Reading a nanobody's interface with a YprB ribonuclease H-like protein

The starting design is a nanobody set against a YprB ribonuclease H-like domain-containing protein from the Patescibacteria group. Every structure and binding outcome here is a computer prediction, not a measurement.

Target: MKPNHIVLDLETQNLFSDVGGKGNLHKLLVSVAGVYSYNSDQFLIYKEAEMPELEKLLRQTDLIIGFNIRHFDLLVLQKYISFDLARIPTLDIMADIVNQVGYRVSLDDVVFATLGNKKSAHGLLAVQYWREGRLDELKNYCLDDVRLTRDLYEHGAKSGEIRFMARDANMPYMKSLNVNWEKYLNGRSTSSPVIQSSLGF

Starting nanobody: QVQLQESGGGLVQAGGSLRLSCVASGRTSSSRPSVWFRQAPGKERKFVAAIRNTATKYAESVKGRFTISRDNAKNTVHLQMNSLKPEDTAVYYCHSGYYKTFDEYWGKGTQVTVSS

Numbering runs sequentially along each chain, without an antibody scheme. The binder's CDR3 loop lies against target F16, F72 and the acidic D9 and E11. CDR2 meets target D108, CDR1 reaches R167, and the framework covers L124 and L125. Each trial mutates the baseline, the best binder so far.

Problem 1: Binder Y99, in CDR3, hydrogen bonds to target T12 and rests on F16, F72 and L124. Would Y99W strengthen the predicted grip?

Solution: Yes, predicted binding strengthens, and Y99W enters the baseline. Tryptophan loses the hydrogen bond but adds target L15 and L28, probably filling this hydrophobic pocket more fully.

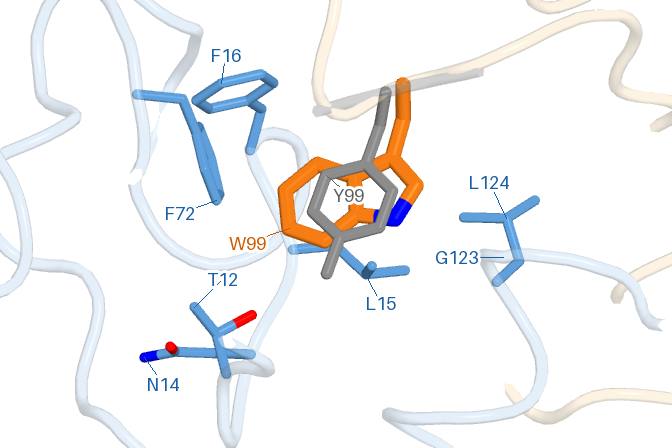
Y99W near target T12, L15, F16 and F72, with the old side chain gray, the new orange and the target blue. These views use one predicted model apiece and draw its polar contacts as dashes; a bond that most other predictions lack is treated as absent in the text.

Problem 2: Binder R27, in CDR1, bonds to the backbone of target R167 and A169, while Y98, in CDR3, lies on S106 and D108. What is the predicted effect of R27E with Y98F?

Solution: Neutral, so the baseline stands. E27 makes no lasting contact, while F98 keeps the packing. Neither the arginine nor the tyrosine's hydroxyl seems essential.

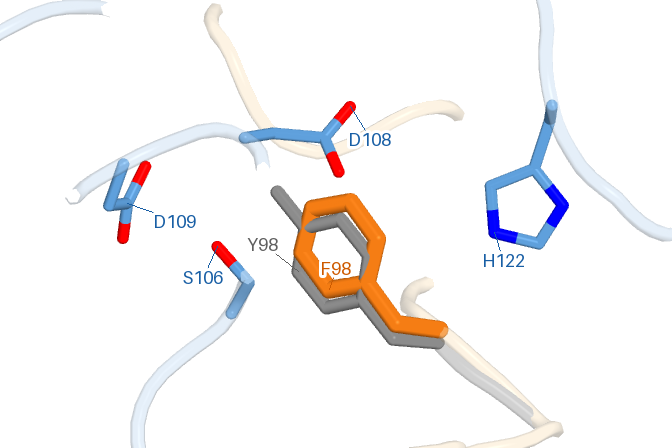
Y98F beside target S106 and D108.

Problem 3: Binder K100, in CDR3, forms salt bridges with target D9 and E11, and R27 leans on R167. What is your estimate for R27Y with K100A?

Solution: Binding weakens greatly, by this estimate, and no reliable pose emerges. Since R27 was replaceable before, the lost lysine charge is the likelier cause.

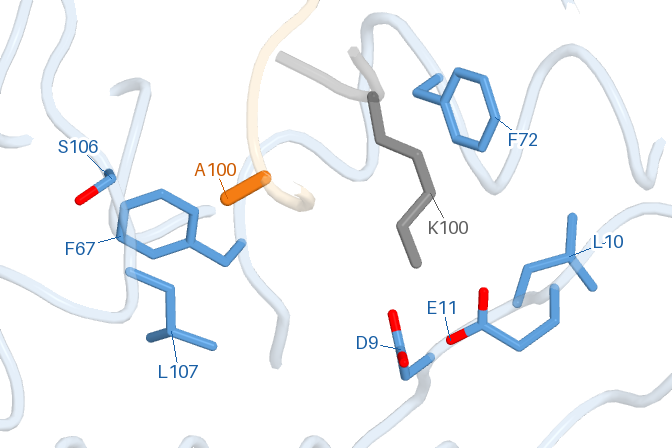
K100A laid onto the earlier pose, near target D9, L10 and E11.

Problem 4: In CDR3, binder T101 touches target F67, N68 and M94, and F102 touches F16, L25, H71 and F72. Does T101E with F102Y reduce predicted affinity?

Solution: No, predicted affinity rises, and both are carried forward. E101 hydrogen bonds to the backbone of target L107, and Y102 to that of H71. Binder Y98 also gains a bond to target D108. These polar anchors may help, though neither mutation can be credited alone.

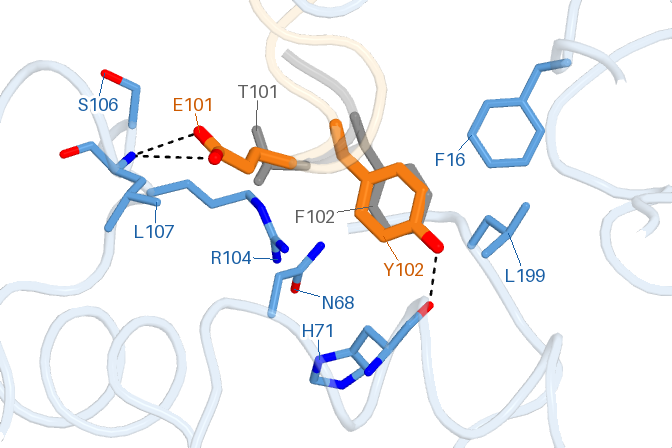
T101E and F102Y among target F16, H71, R104 and L107.

Problem 5: Binder P33, in CDR1, sits on target H122, and H95, in CDR3, on L124. What is the expected outcome of P33L with H95N?

Solution: Probably much diminished binding, with no dependable pose. Losing proline's rigidity or histidine's packing could each be responsible.

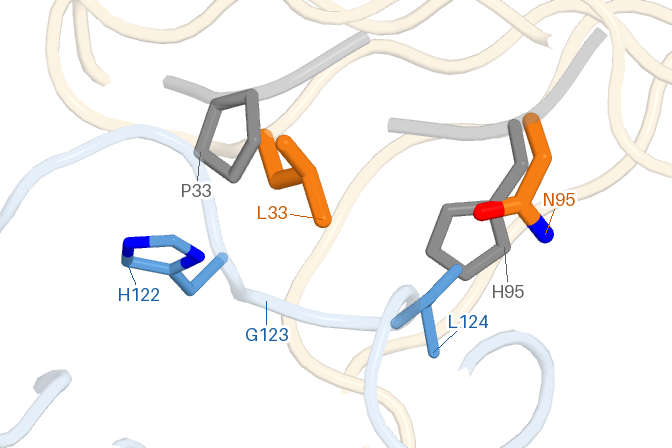
P33L and H95N by target H122, G123 and L124.

Problem 6: Binder W99 nestles among target L15, F16, L28 and F72. Would reverting it, W99Y, strengthen the modelled grip?

Solution: No, modelled binding stays roughly level, and W99 remains. Tyrosine gives up target L28 but regains the T12 hydrogen bond. Tryptophan's earlier advantage may depend on its neighbors, which have since changed.

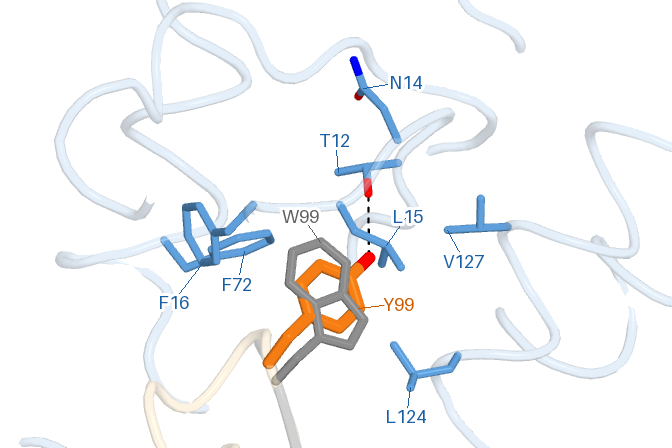
W99Y near target T12, L15, F16 and F72.

Problem 7: Binder R52, in CDR2, forms a salt bridge with target D108, and Y102 spans F16, K22 and H71. What is the predicted effect of R52H with Y102T?

Solution: Strongly negative. H52 keeps only a hydrogen bond to target D108, and T102 touches just R104 and V105. Both the lost charge and the lost ring plausibly matter.

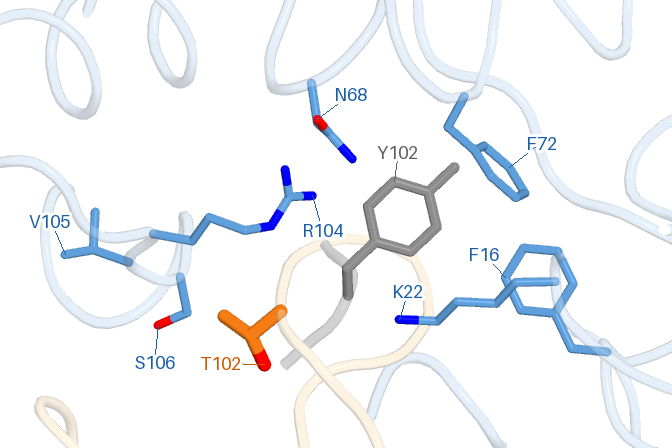
Y102T among target F16, K22, R104 and V105.

Problem 8: Binder T28, in CDR1, grazes target R167, and Y98 lies on S106 and bonds to D108. What is your estimate for T28D with Y98T?

Solution: Far weaker binding, by this estimate, without a trustworthy pose. T28 contributes little contact, so suspicion falls on removing the ring at 98.

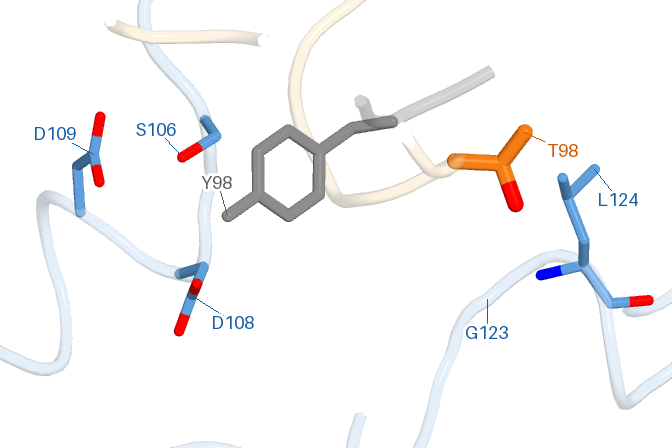
Y98T laid onto the earlier pose, beside target S106 and D108.

Problem 9: Binder N53, in CDR2, brushes target K118, and Y102 bonds to the H71 backbone. Does N53Y with Y102T reduce predicted affinity?

Solution: Yes, predicted affinity drops sharply. Y53 finds no stable partner, and T102 again loses target F16 and H71. Two large losses now share Y102T, which suggests threonine is too small here.

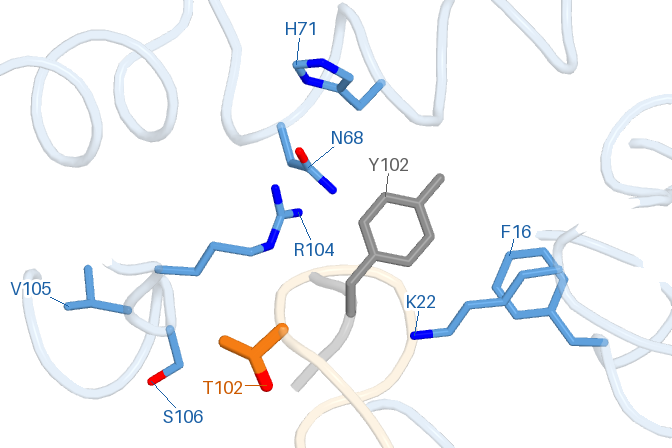
Y102T near target F16, H71, R104 and V105.

Problem 10: Binder K57, in CDR2, rests on target L125. What is the expected outcome of K57R?

Solution: Probably unchanged binding, so K57 stays. Arginine covers the same leucine and approaches the like-charged target R134, apparently adding nothing useful.

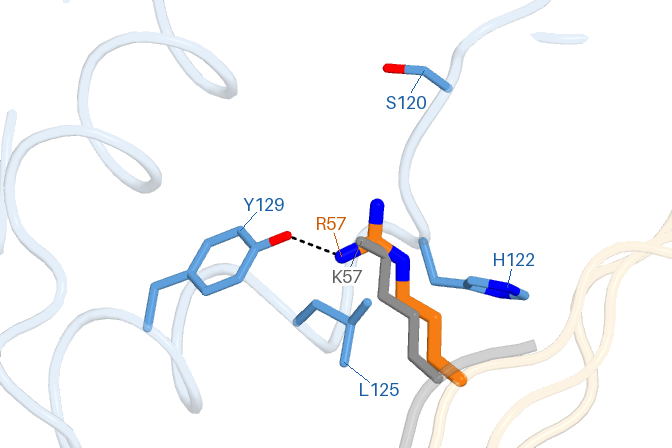
K57R beside target S120, H122 and L125.

Problem 11: Binder R27 lies against target R167, and Y98 against S106 and D108. Would R27D with Y98S strengthen the predicted grip?

Solution: No, the predicted grip weakens severely, and the pose becomes uncertain. An acid at 27 was tolerated alongside F98, so the missing ring is again the likelier explanation.

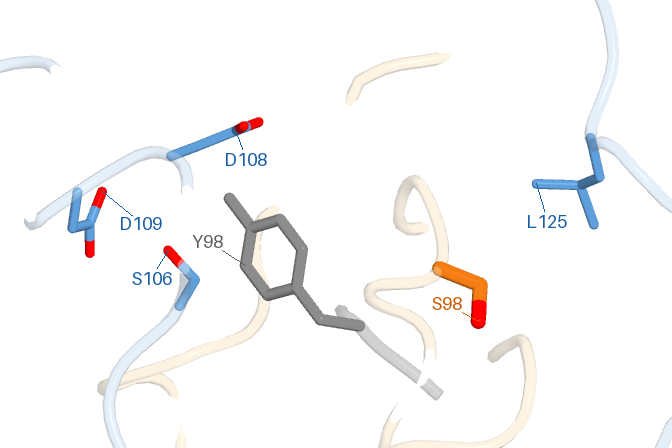
Y98S near target S106, D108 and D109.

Problem 12: Binder Y102 contacts target F16, K22, N68, H71 and R104. What is the predicted effect of Y102N?

Solution: Negative. Asparagine hydrogen bonds to target K22 but loses the other partners. This single mutation suggests that one polar contact cannot replace the ring's broad packing.

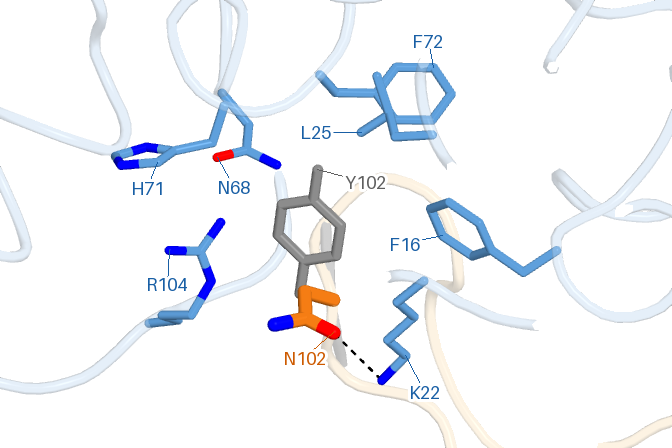
Y102N among target F16, K22, N68 and H71.

Problem 13: Binder S29, in CDR1, skims target R167, and E104, in CDR3, skims F16. What is your estimate for S29G with E104D?

Solution: Much weaker binding, by this estimate. G29 bonds to the target R167 backbone and D104 pairs with K22, but the pose shifts and binder Y98 leaves target D108. The new bonds may come at the expense of the overall fit.

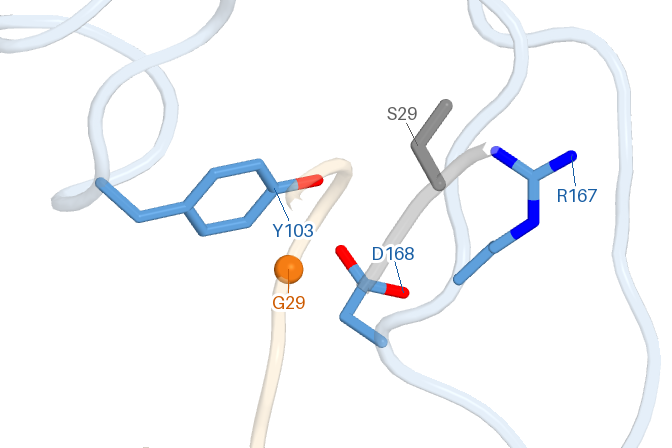
S29G near target R167 and D168, with the old binder laid onto the new pose.

Problem 14: Binder K100 pairs with target D9 and E11, and E101 bonds to the L107 backbone. Does K100D with E101R reduce predicted affinity?

Solution: Yes, predicted affinity falls steeply, leaving no credible pose. Aspartate would face two target acids and likely be repelled, though the reversed charge at 101 may contribute.

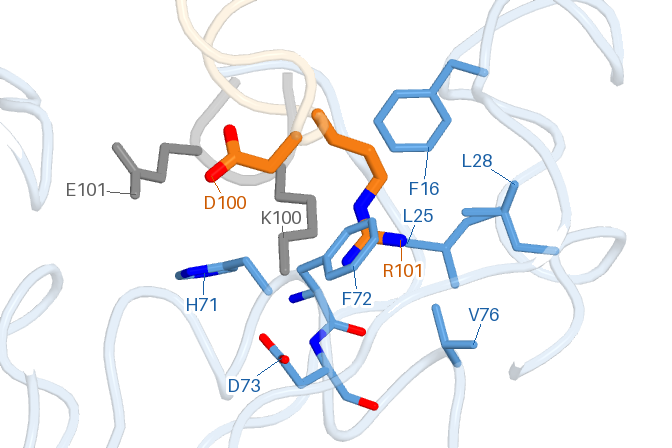
K100D and E101R laid onto the earlier pose, with target F16, H71, F72 and D73.

Problem 15: Binder R52 engages target D108, K119 and H122, and K57 lies on L125. What is the expected outcome of R52K with K57Y?

Solution: Probably improved binding, and both join the baseline. K52 preserves the salt bridge to target D108, while Y57 keeps L125 and adds a hydrogen bond to the S120 backbone. That bond is a plausible reason, but neither mutation is tested alone.

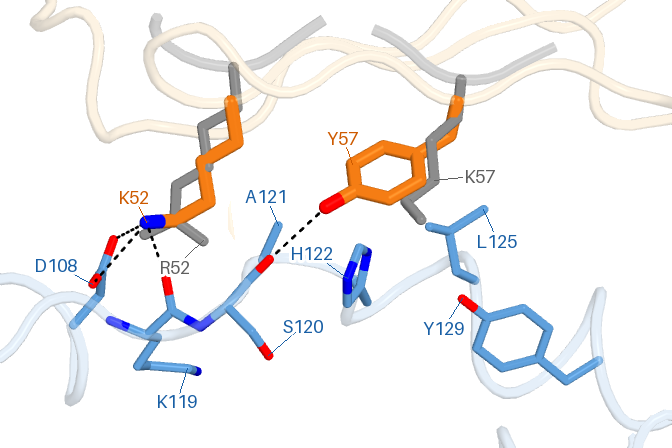
R52K and K57Y by target D108, K119, S120 and L125.

Problem 16: Binder E101 and Y102 bond to the backbone of target L107 and H71, respectively. Would E101Y with Y102H strengthen the modelled grip?

Solution: No, the modelled grip is far weaker. Y101 still lies on target F67 and M94, but H102 reaches only F16 and K22. Both anchoring bonds disappear, which may explain the loss.

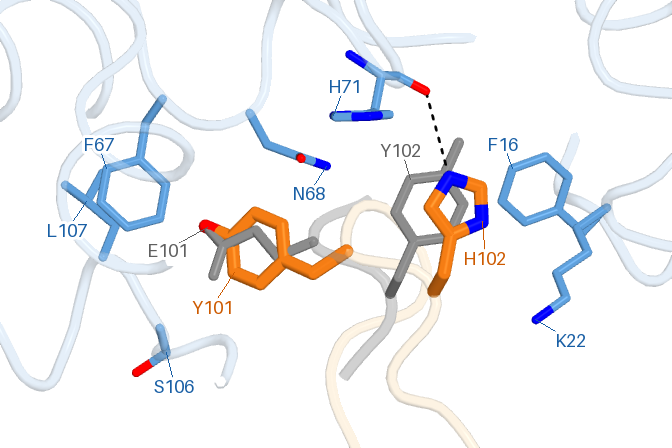
E101Y and Y102H among target F16, F67, H71 and L107.

Problem 17: Binder N53 lightly touches target K118, and Y57 meets S120 and L125. What is the predicted effect of N53G with Y57L?

Solution: Negative. L57 retains target L125 but cannot bond to S120, and G53 holds no contact. The missing hydroxyl or glycine's flexibility could account for it.

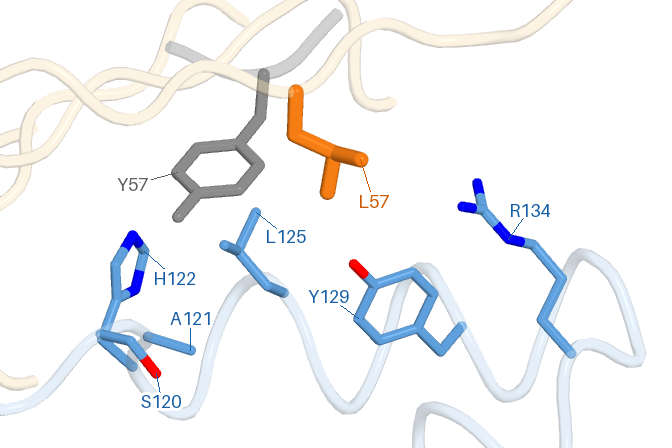
Y57L beside target S120 and L125.

Problem 18: Binder S29 sits at the edge of target R167, and Y98 covers S106 and D108. What is your estimate for S29Y with Y98R?

Solution: Greatly weakened binding, by this estimate. Y29 makes only glancing contacts, and R98 keeps target S106 but forms no salt bridge with D108. Nearby opposite charge seems a poor substitute for the ring.

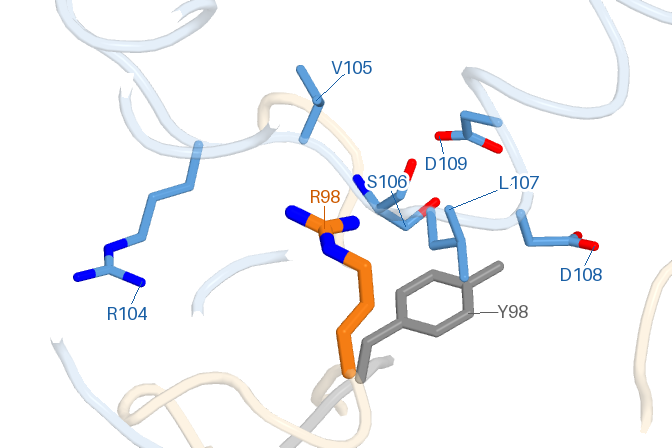
Y98R near target S106, D108 and D109.

The best design comes from trial 15 and carries R52K, K57Y, Y99W, T101E and F102Y. It is predicted to bind far better than the start, with a confidently modelled interface.

Final nanobody: QVQLQESGGGLVQAGGSLRLSCVASGRTSSSRPSVWFRQAPGKERKFVAAIKNTATYYAESVKGRFTISRDNAKNTVHLQMNSLKPEDTAVYYCHSGYWKEYDEYWGKGTQVTVSS

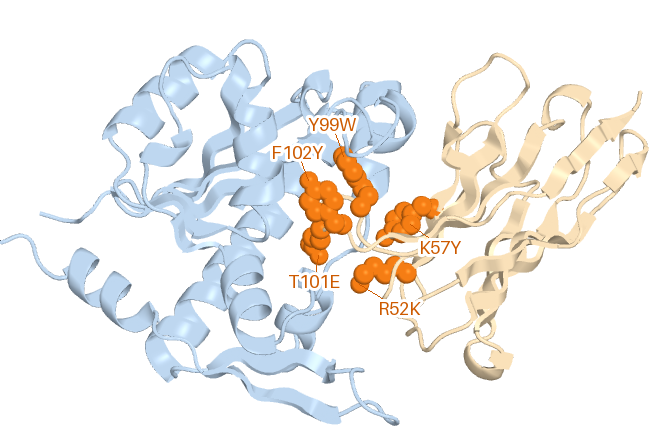
The final complex, with the target pale blue, the binder pale orange and the mutated side chains as orange spheres.

The predictions favor an interface carried by binder positions 98 to 102. They favor an aromatic ring at 98 over target S106 and D108, tryptophan or tyrosine at 99 in the hydrophobic pocket, and lysine at 100 facing target D9 and E11. Glutamate at 101 and tyrosine at 102 together anchor to the target backbone. In CDR2, the favored pairing is lysine at 52 for target D108 and tyrosine at 57 for S120 and L125.

They disfavor small side chains at 98 or 102 and removing or reversing the positive charge at 100. Replacing binder P33 and H95 together, or S29 and E104 together, also looks costly, although most of this evidence comes from paired mutations.